Engineer: How does a nanobody grip a helical surface where charged and polar side chains, which are costly to take out of water, sit right beside small nonpolar ones? That is the problem at this site on a YCII-related domain-containing protein from Actinomycetes.

The target sequence is: MPTFAVTYSYSDDTAAGRDQHRPRHVEFLQSQFDGGRLVKSGPFGPDEAPGALLLITGESKADVEALMDQDPFFQNDRVEERSIRQWNIFFGANEK

The starting nanobody is: QVQLVESGGGLVQAGGSLRLSCAASGRTSDIYQIGWFRQAPGKERDIVAAINLIVGRIYYADSVKGRFTISRDNAKNTVYLQMNSLKPEDTAVYYCNAVAYNRDTGNWYTSWGQGTQVTVSS

Analyst: Every structure and binding effect here is a prediction from modeling, with nothing measured. Numbering runs sequentially along each chain, without an antibody scheme. Changes are always in the binder, and each design is compared with the baseline, the best design so far.

Engineer: What happens with the binder's R57Y in CDR2 and T110M in CDR3?

Analyst: The starting nanobody has no reliable placement on the target, so neither old residue has assignable contacts. The pair is expected to hurt. Placement stays uncertain, leaving no structural explanation, and the baseline is unchanged.

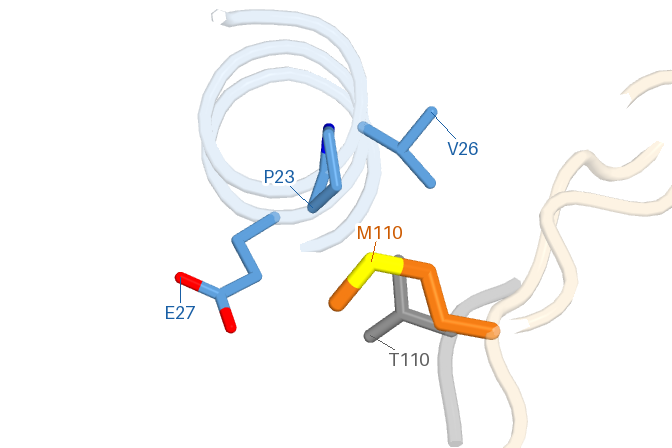
T110M is shown near target P23, V26 and E27, with the old side chain gray, the new one orange and target residues blue. The close-ups each come from a single predicted structure, whose polar contacts are dashed; some don't hold up in repeat predictions, and the text doesn't count them.

Engineer: What about Y59M in CDR2, where the tyrosine's contacts are equally uncertain?

Analyst: It is predicted to stabilize the complex, and it enters the baseline. The nanobody now has a defined position, with M59 against target Q20. A flexible methionine may fit along that glutamine more easily than a rigid ring.

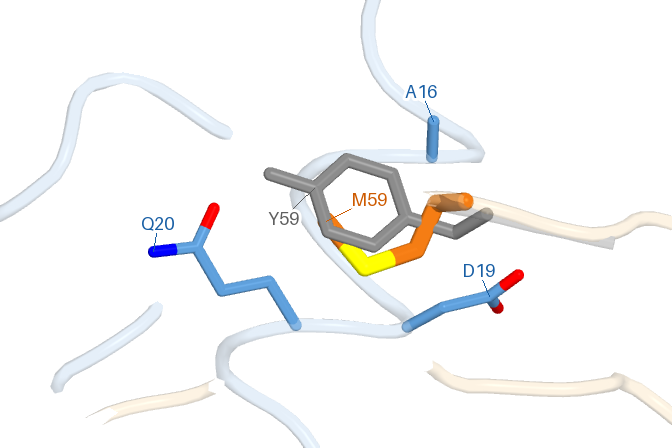
Y59M is shown with target A16, D19 and Q20.

Engineer: Suppose we add Y101R and T110V, both in CDR3.

Analyst: Y101 has no consistent partner, while T110 rests on target P23 and V26 and hydrogen bonds to E27. Together the changes are expected to help greatly, and both are kept. V110 gives up the hydrogen bond but lies against all three residues, and R101 finds no lasting contact. Swapping a hydroxyl for a methyl plausibly suits the nonpolar proline and valine, though the credit belongs to the pair.

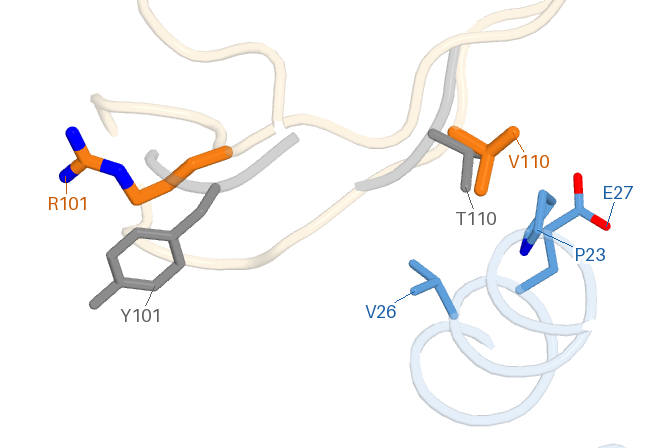
T110V and Y101R are shown with target P23, V26 and E27.

Engineer: Binder R57 touches target A15 and forms a salt bridge with D19, but sits near the like charge of R22. How does R57W fare?

Analyst: It is predicted to destabilize the complex severely. Tryptophan still touches A15, and binder N52 gains a hydrogen bond to D19, but the salt bridge is gone. That pairing seems to be worth more than any relief from repulsion.

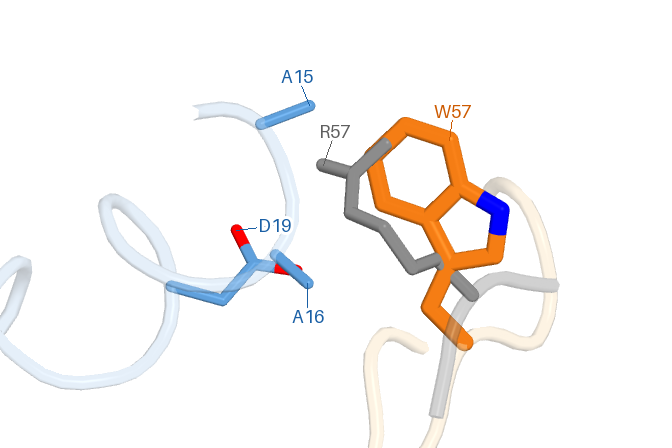
R57W is shown with target A15, A16 and D19.

Engineer: In CDR3, N97 lies against target P23, and V110 against P23, V26 and E27. What do N97G and V110P do?

Analyst: They are expected to hurt badly. P110 keeps valine's partners, but G97 loses P23. Contacts shift elsewhere too: binder I47 reaches target D19 and V99 reaches V26, while M59 moves from Q20 to A16, Q33 leaves R22, and W112 loses its hydrogen bond to E27. Glycine loosens a backbone and proline constrains it, so either could be disturbing the loop.

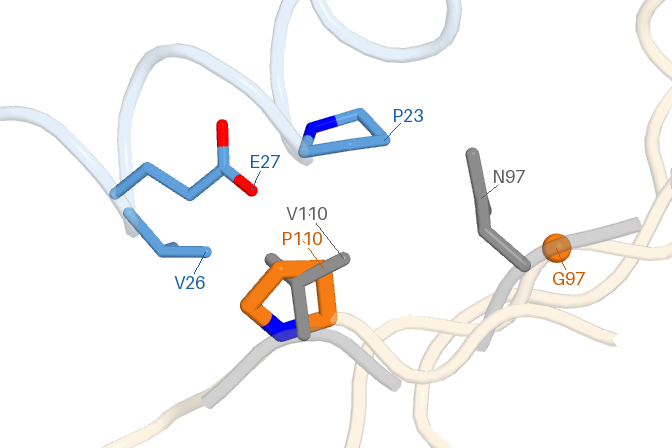
V110P and N97G are shown with target P23, V26 and E27.

Engineer: Could R57M substitute for the arginine on target A15 and D19?

Analyst: The prediction is strong destabilization. Methionine covers A15 and A16, binder N52 bonds to D19, and binder W108 reaches target V26. Methionine is long and flexible like arginine, so the missing charged tip is the likely cost.

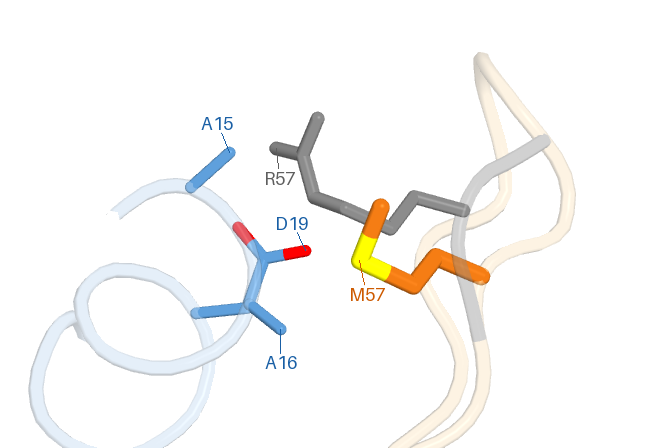
R57M is shown with target A15, A16 and D19.

Engineer: How about N97I and V110I, at the positions touching target P23 and, for V110, also V26 and E27?

Analyst: A large loss of stability is predicted. Both isoleucines keep the old partners, but binder W112 loses its hydrogen bond to E27. The added bulk may nudge the surfaces out of register, though neither change is tested alone.

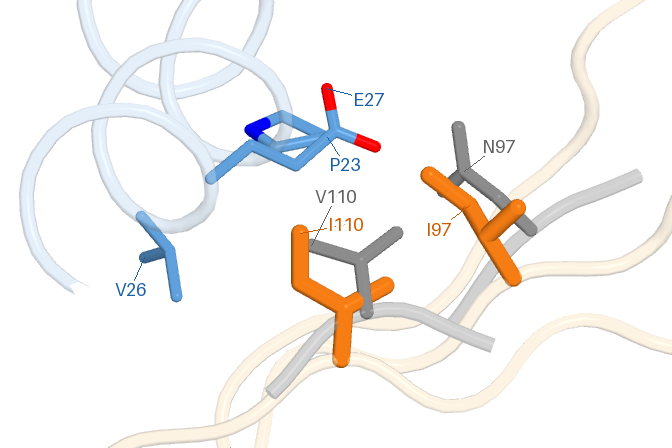
V110I and N97I are shown with target P23, V26 and E27.

Engineer: What if M59Y and V110T restore the original residues, replacing the methionine on target Q20 and the valine on P23, V26 and E27?

Analyst: That is expected to hurt considerably. Y59 hydrogen bonds to Q20 and T110 to E27, and both keep the packing. Those bonds may simply fail to repay the cost of removing polar groups from water. R101 is still present, so it cannot sustain the predicted gains by itself.

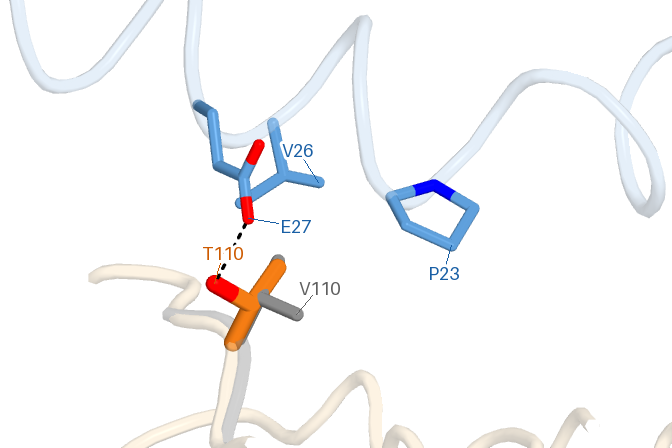
V110T is shown with target P23, V26 and E27.

Engineer: Binder V99 in CDR3 nestles against target R22 and P23. What does V99K do?

Analyst: It is predicted to destabilize the complex sharply, and the nanobody no longer has a reliable placement. Lysine would put a longer, positive side chain beside R22, so crowding and repulsion are both plausible.

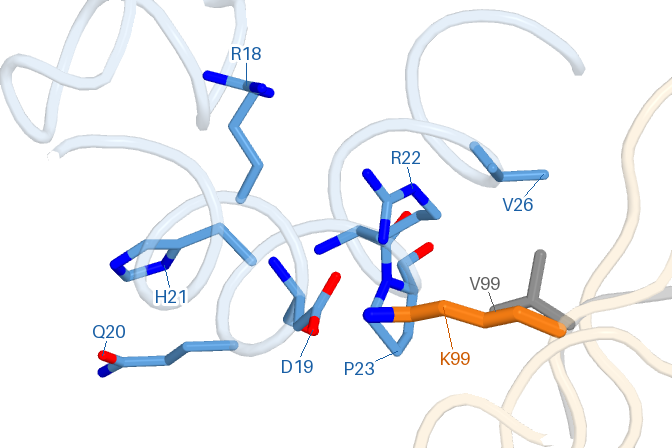
The V99K variant is laid onto the earlier design's pose, with target R18, D19, Q20, H21, R22, P23 and V26.

Engineer: And V99W, an uncharged replacement at that same contact with R22 and P23?

Analyst: This too is expected to hurt greatly, with no dependable pose. Charge cannot explain both results, which suggests that the space suits something compact.

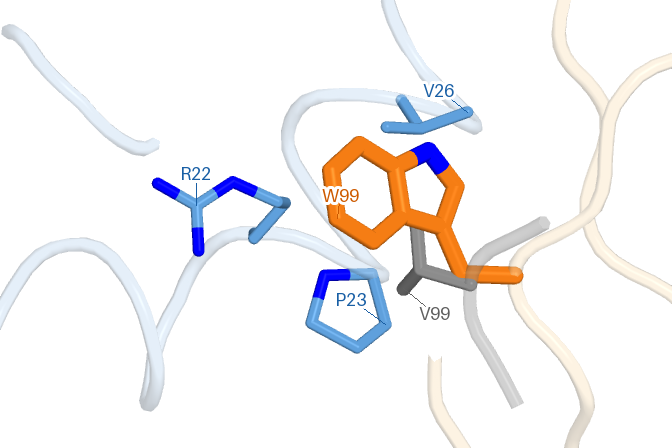
V99W is shown with target R22, P23 and V26.

Engineer: What does R57F make of arginine's place on target A15 and D19?

Analyst: Strong destabilization is predicted, and the placement becomes uncertain. Phenylalanine cannot pair with aspartate, which fits the pattern of tryptophan and methionine here.

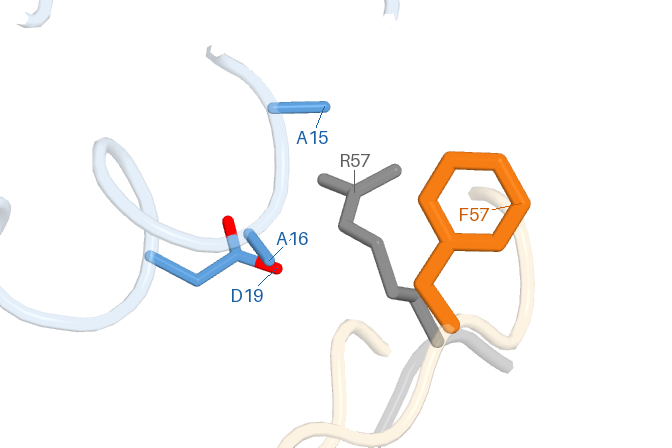
R57F is shown with target A15, A16 and D19.

Engineer: In CDR1, Y32 leans on target R22. What follows from Y32Q?

Analyst: The change is expected to hurt, though less than the preceding one. Glutamine holds no consistent contact, even as binder N52 bonds to D19. Tyrosine's broad aromatic face probably offers the arginine a better surface.

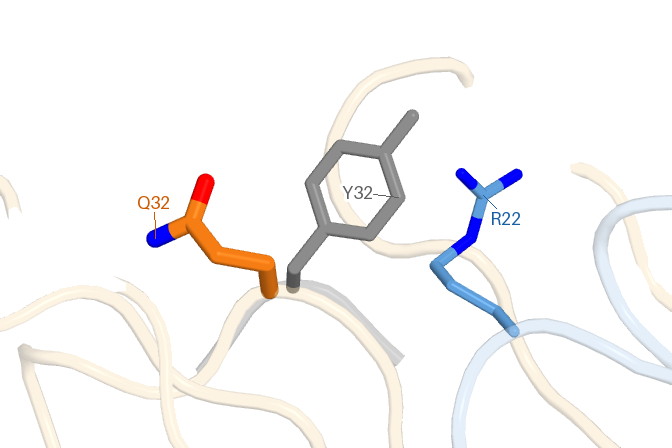
Y32Q is shown with target R22.

Engineer: Take M59Q with V99A, where methionine meets target Q20 and valine meets R22 and P23.

Analyst: The pair is predicted to destabilize the complex substantially, leaving no trustworthy pose. One change adds polarity and the other shrinks a side chain. Both could weaken nonpolar packing, but their shares cannot be separated.

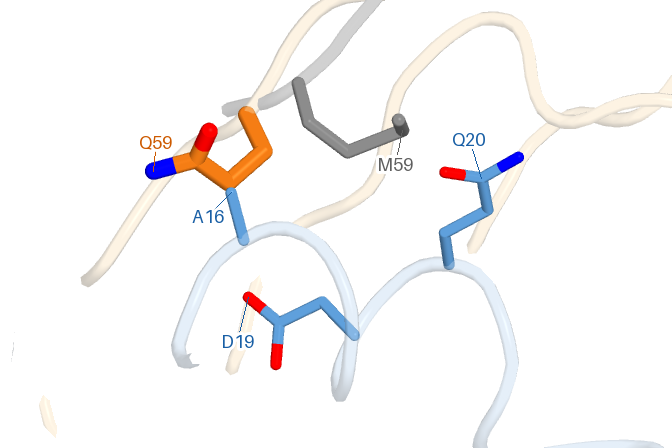
M59Q is shown with target A16, D19 and Q20.

Engineer: What about M59Y with N107Y? M59 sits on target Q20, and N107 in CDR3 only grazes target Q30 and F33.

Analyst: Expect this design to hurt a great deal. Y59 packs and hydrogen bonds with Q20, Y107 settles against F33, and binder N52 bonds to D19. These contacts look attractive and do not explain the loss. Tyrosine at 59 is a suspect, since Y59M alone is predicted to help.

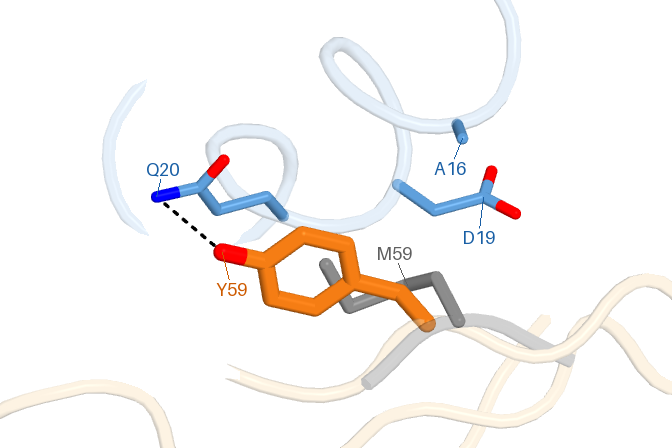
M59Y is shown with target A16, D19 and Q20.

Engineer: Binder Y32 and V99 both touch target R22, and V99 also touches P23. How do Y32H and V99R fare?

Analyst: They are predicted to destabilize the complex heavily, and no pose is reliable. Arginine at 99 plausibly brings the same size and charge problems as lysine, while histidine's own effect remains unknown.

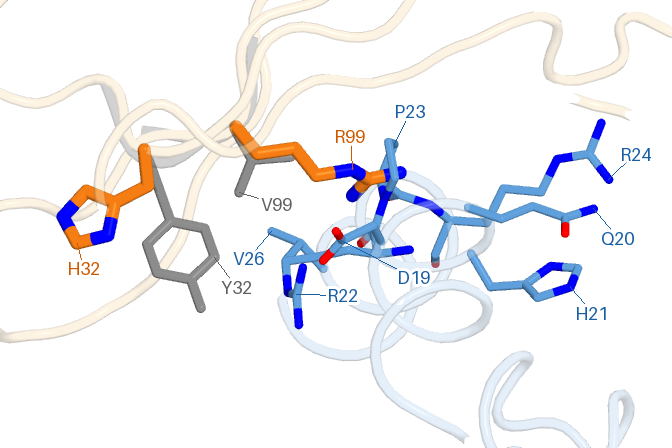
The variant with V99R and Y32H is laid onto the earlier design's pose, with target D19, Q20, H21, R22, P23, R24 and V26.

Engineer: Consider Y32D, replacing the ring on target R22, together with R57K, replacing the arginine on A15 and D19.

Analyst: The combination is expected to hurt severely. Neither new residue keeps a stable contact, although binder N52 bonds to D19 and W108 reaches R22 and V26. Opposite charges apparently need the right geometry, and lysine may lack arginine's reach and forked tip. Either change could drive the loss.

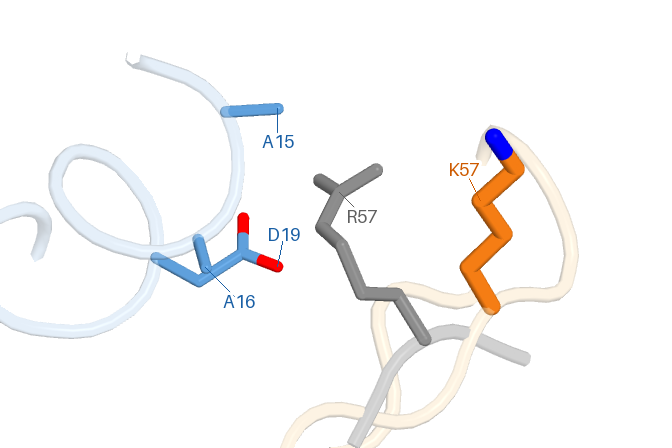
R57K is shown with target A15, A16 and D19.

Engineer: What about V55E in CDR2 with N97V? V55 has no regular partner, and N97 touches target P23.

Analyst: These are predicted to stabilize the complex, and both join the baseline. E55 makes no persistent contact, while V97 stays on P23. Binder N52 bonds to D19, and W112 adds packing against E27. Valine may supply a nonpolar surface of suitable size, between glycine and isoleucine, but E55 could contribute too.

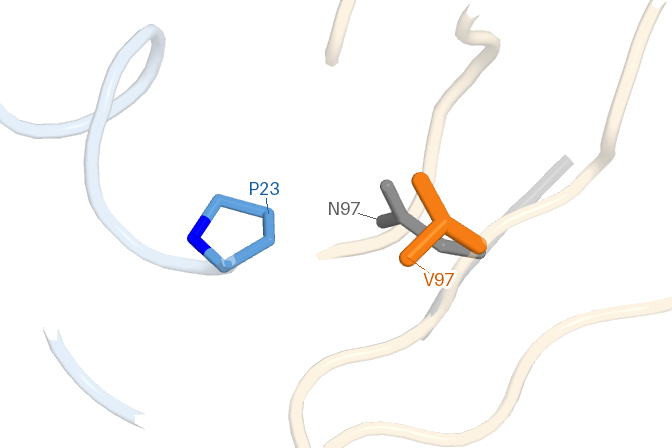
N97V is shown with target P23.

Engineer: Which design is best overall?

Analyst: That one, carrying V55E, Y59M, N97V, Y101R and T110V. Its complex is predicted to be far more stable than the starting one, with a confidently modeled interface.

Its sequence is: QVQLVESGGGLVQAGGSLRLSCAASGRTSDIYQIGWFRQAPGKERDIVAAINLIEGRIMYADSVKGRFTISRDNAKNTVYLQMNSLKPEDTAVYYCVAVARNRDTGNWYVSWGQGTQVTVSS

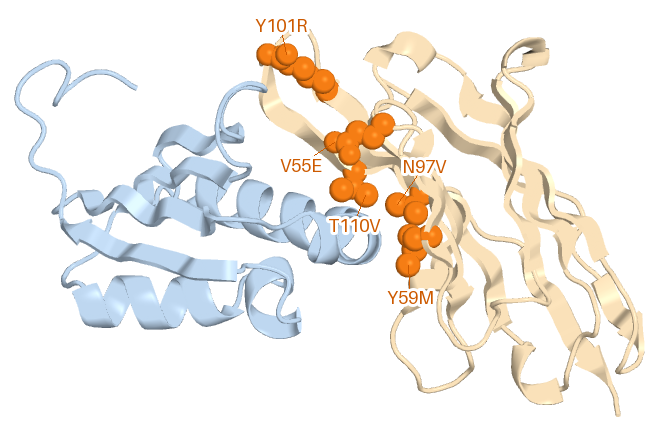
The whole final complex is shown with the target pale blue, the binder pale orange and side chains that differ from the start as orange spheres.

Engineer: So what does this target want from a binder?

Analyst: The predictions favor compact nonpolar side chains around target P23. Binder V97, V99 and V110 all meet it, as does framework F37, with V99 extending to R22 and V110 to V26 and E27. Framework W112 packs and hydrogen bonds with E27.

At target D19, they favor arginine at binder position 57 for the salt bridge, supported by hydrogen bonds from N52 and Q33. Target R22 takes the aromatic face of Y32 and a hydrogen bond from Q33, while Q20 takes nonpolar packing from M59 and I47. Of these, F37, I47, Q33, N52 and W112 are never varied, so their roles rest on contacts alone.

The predictions argue against large or positively charged residues at 99, uncharged replacements at 57, and tyrosine at 59. They also caution against choosing a change just for an added hydrogen bond, since the one from N52 to D19 appears in the best design and in several much poorer ones. Modeled binding here seems to depend on a close nonpolar fit, with polar groups placed where their partners can reach them.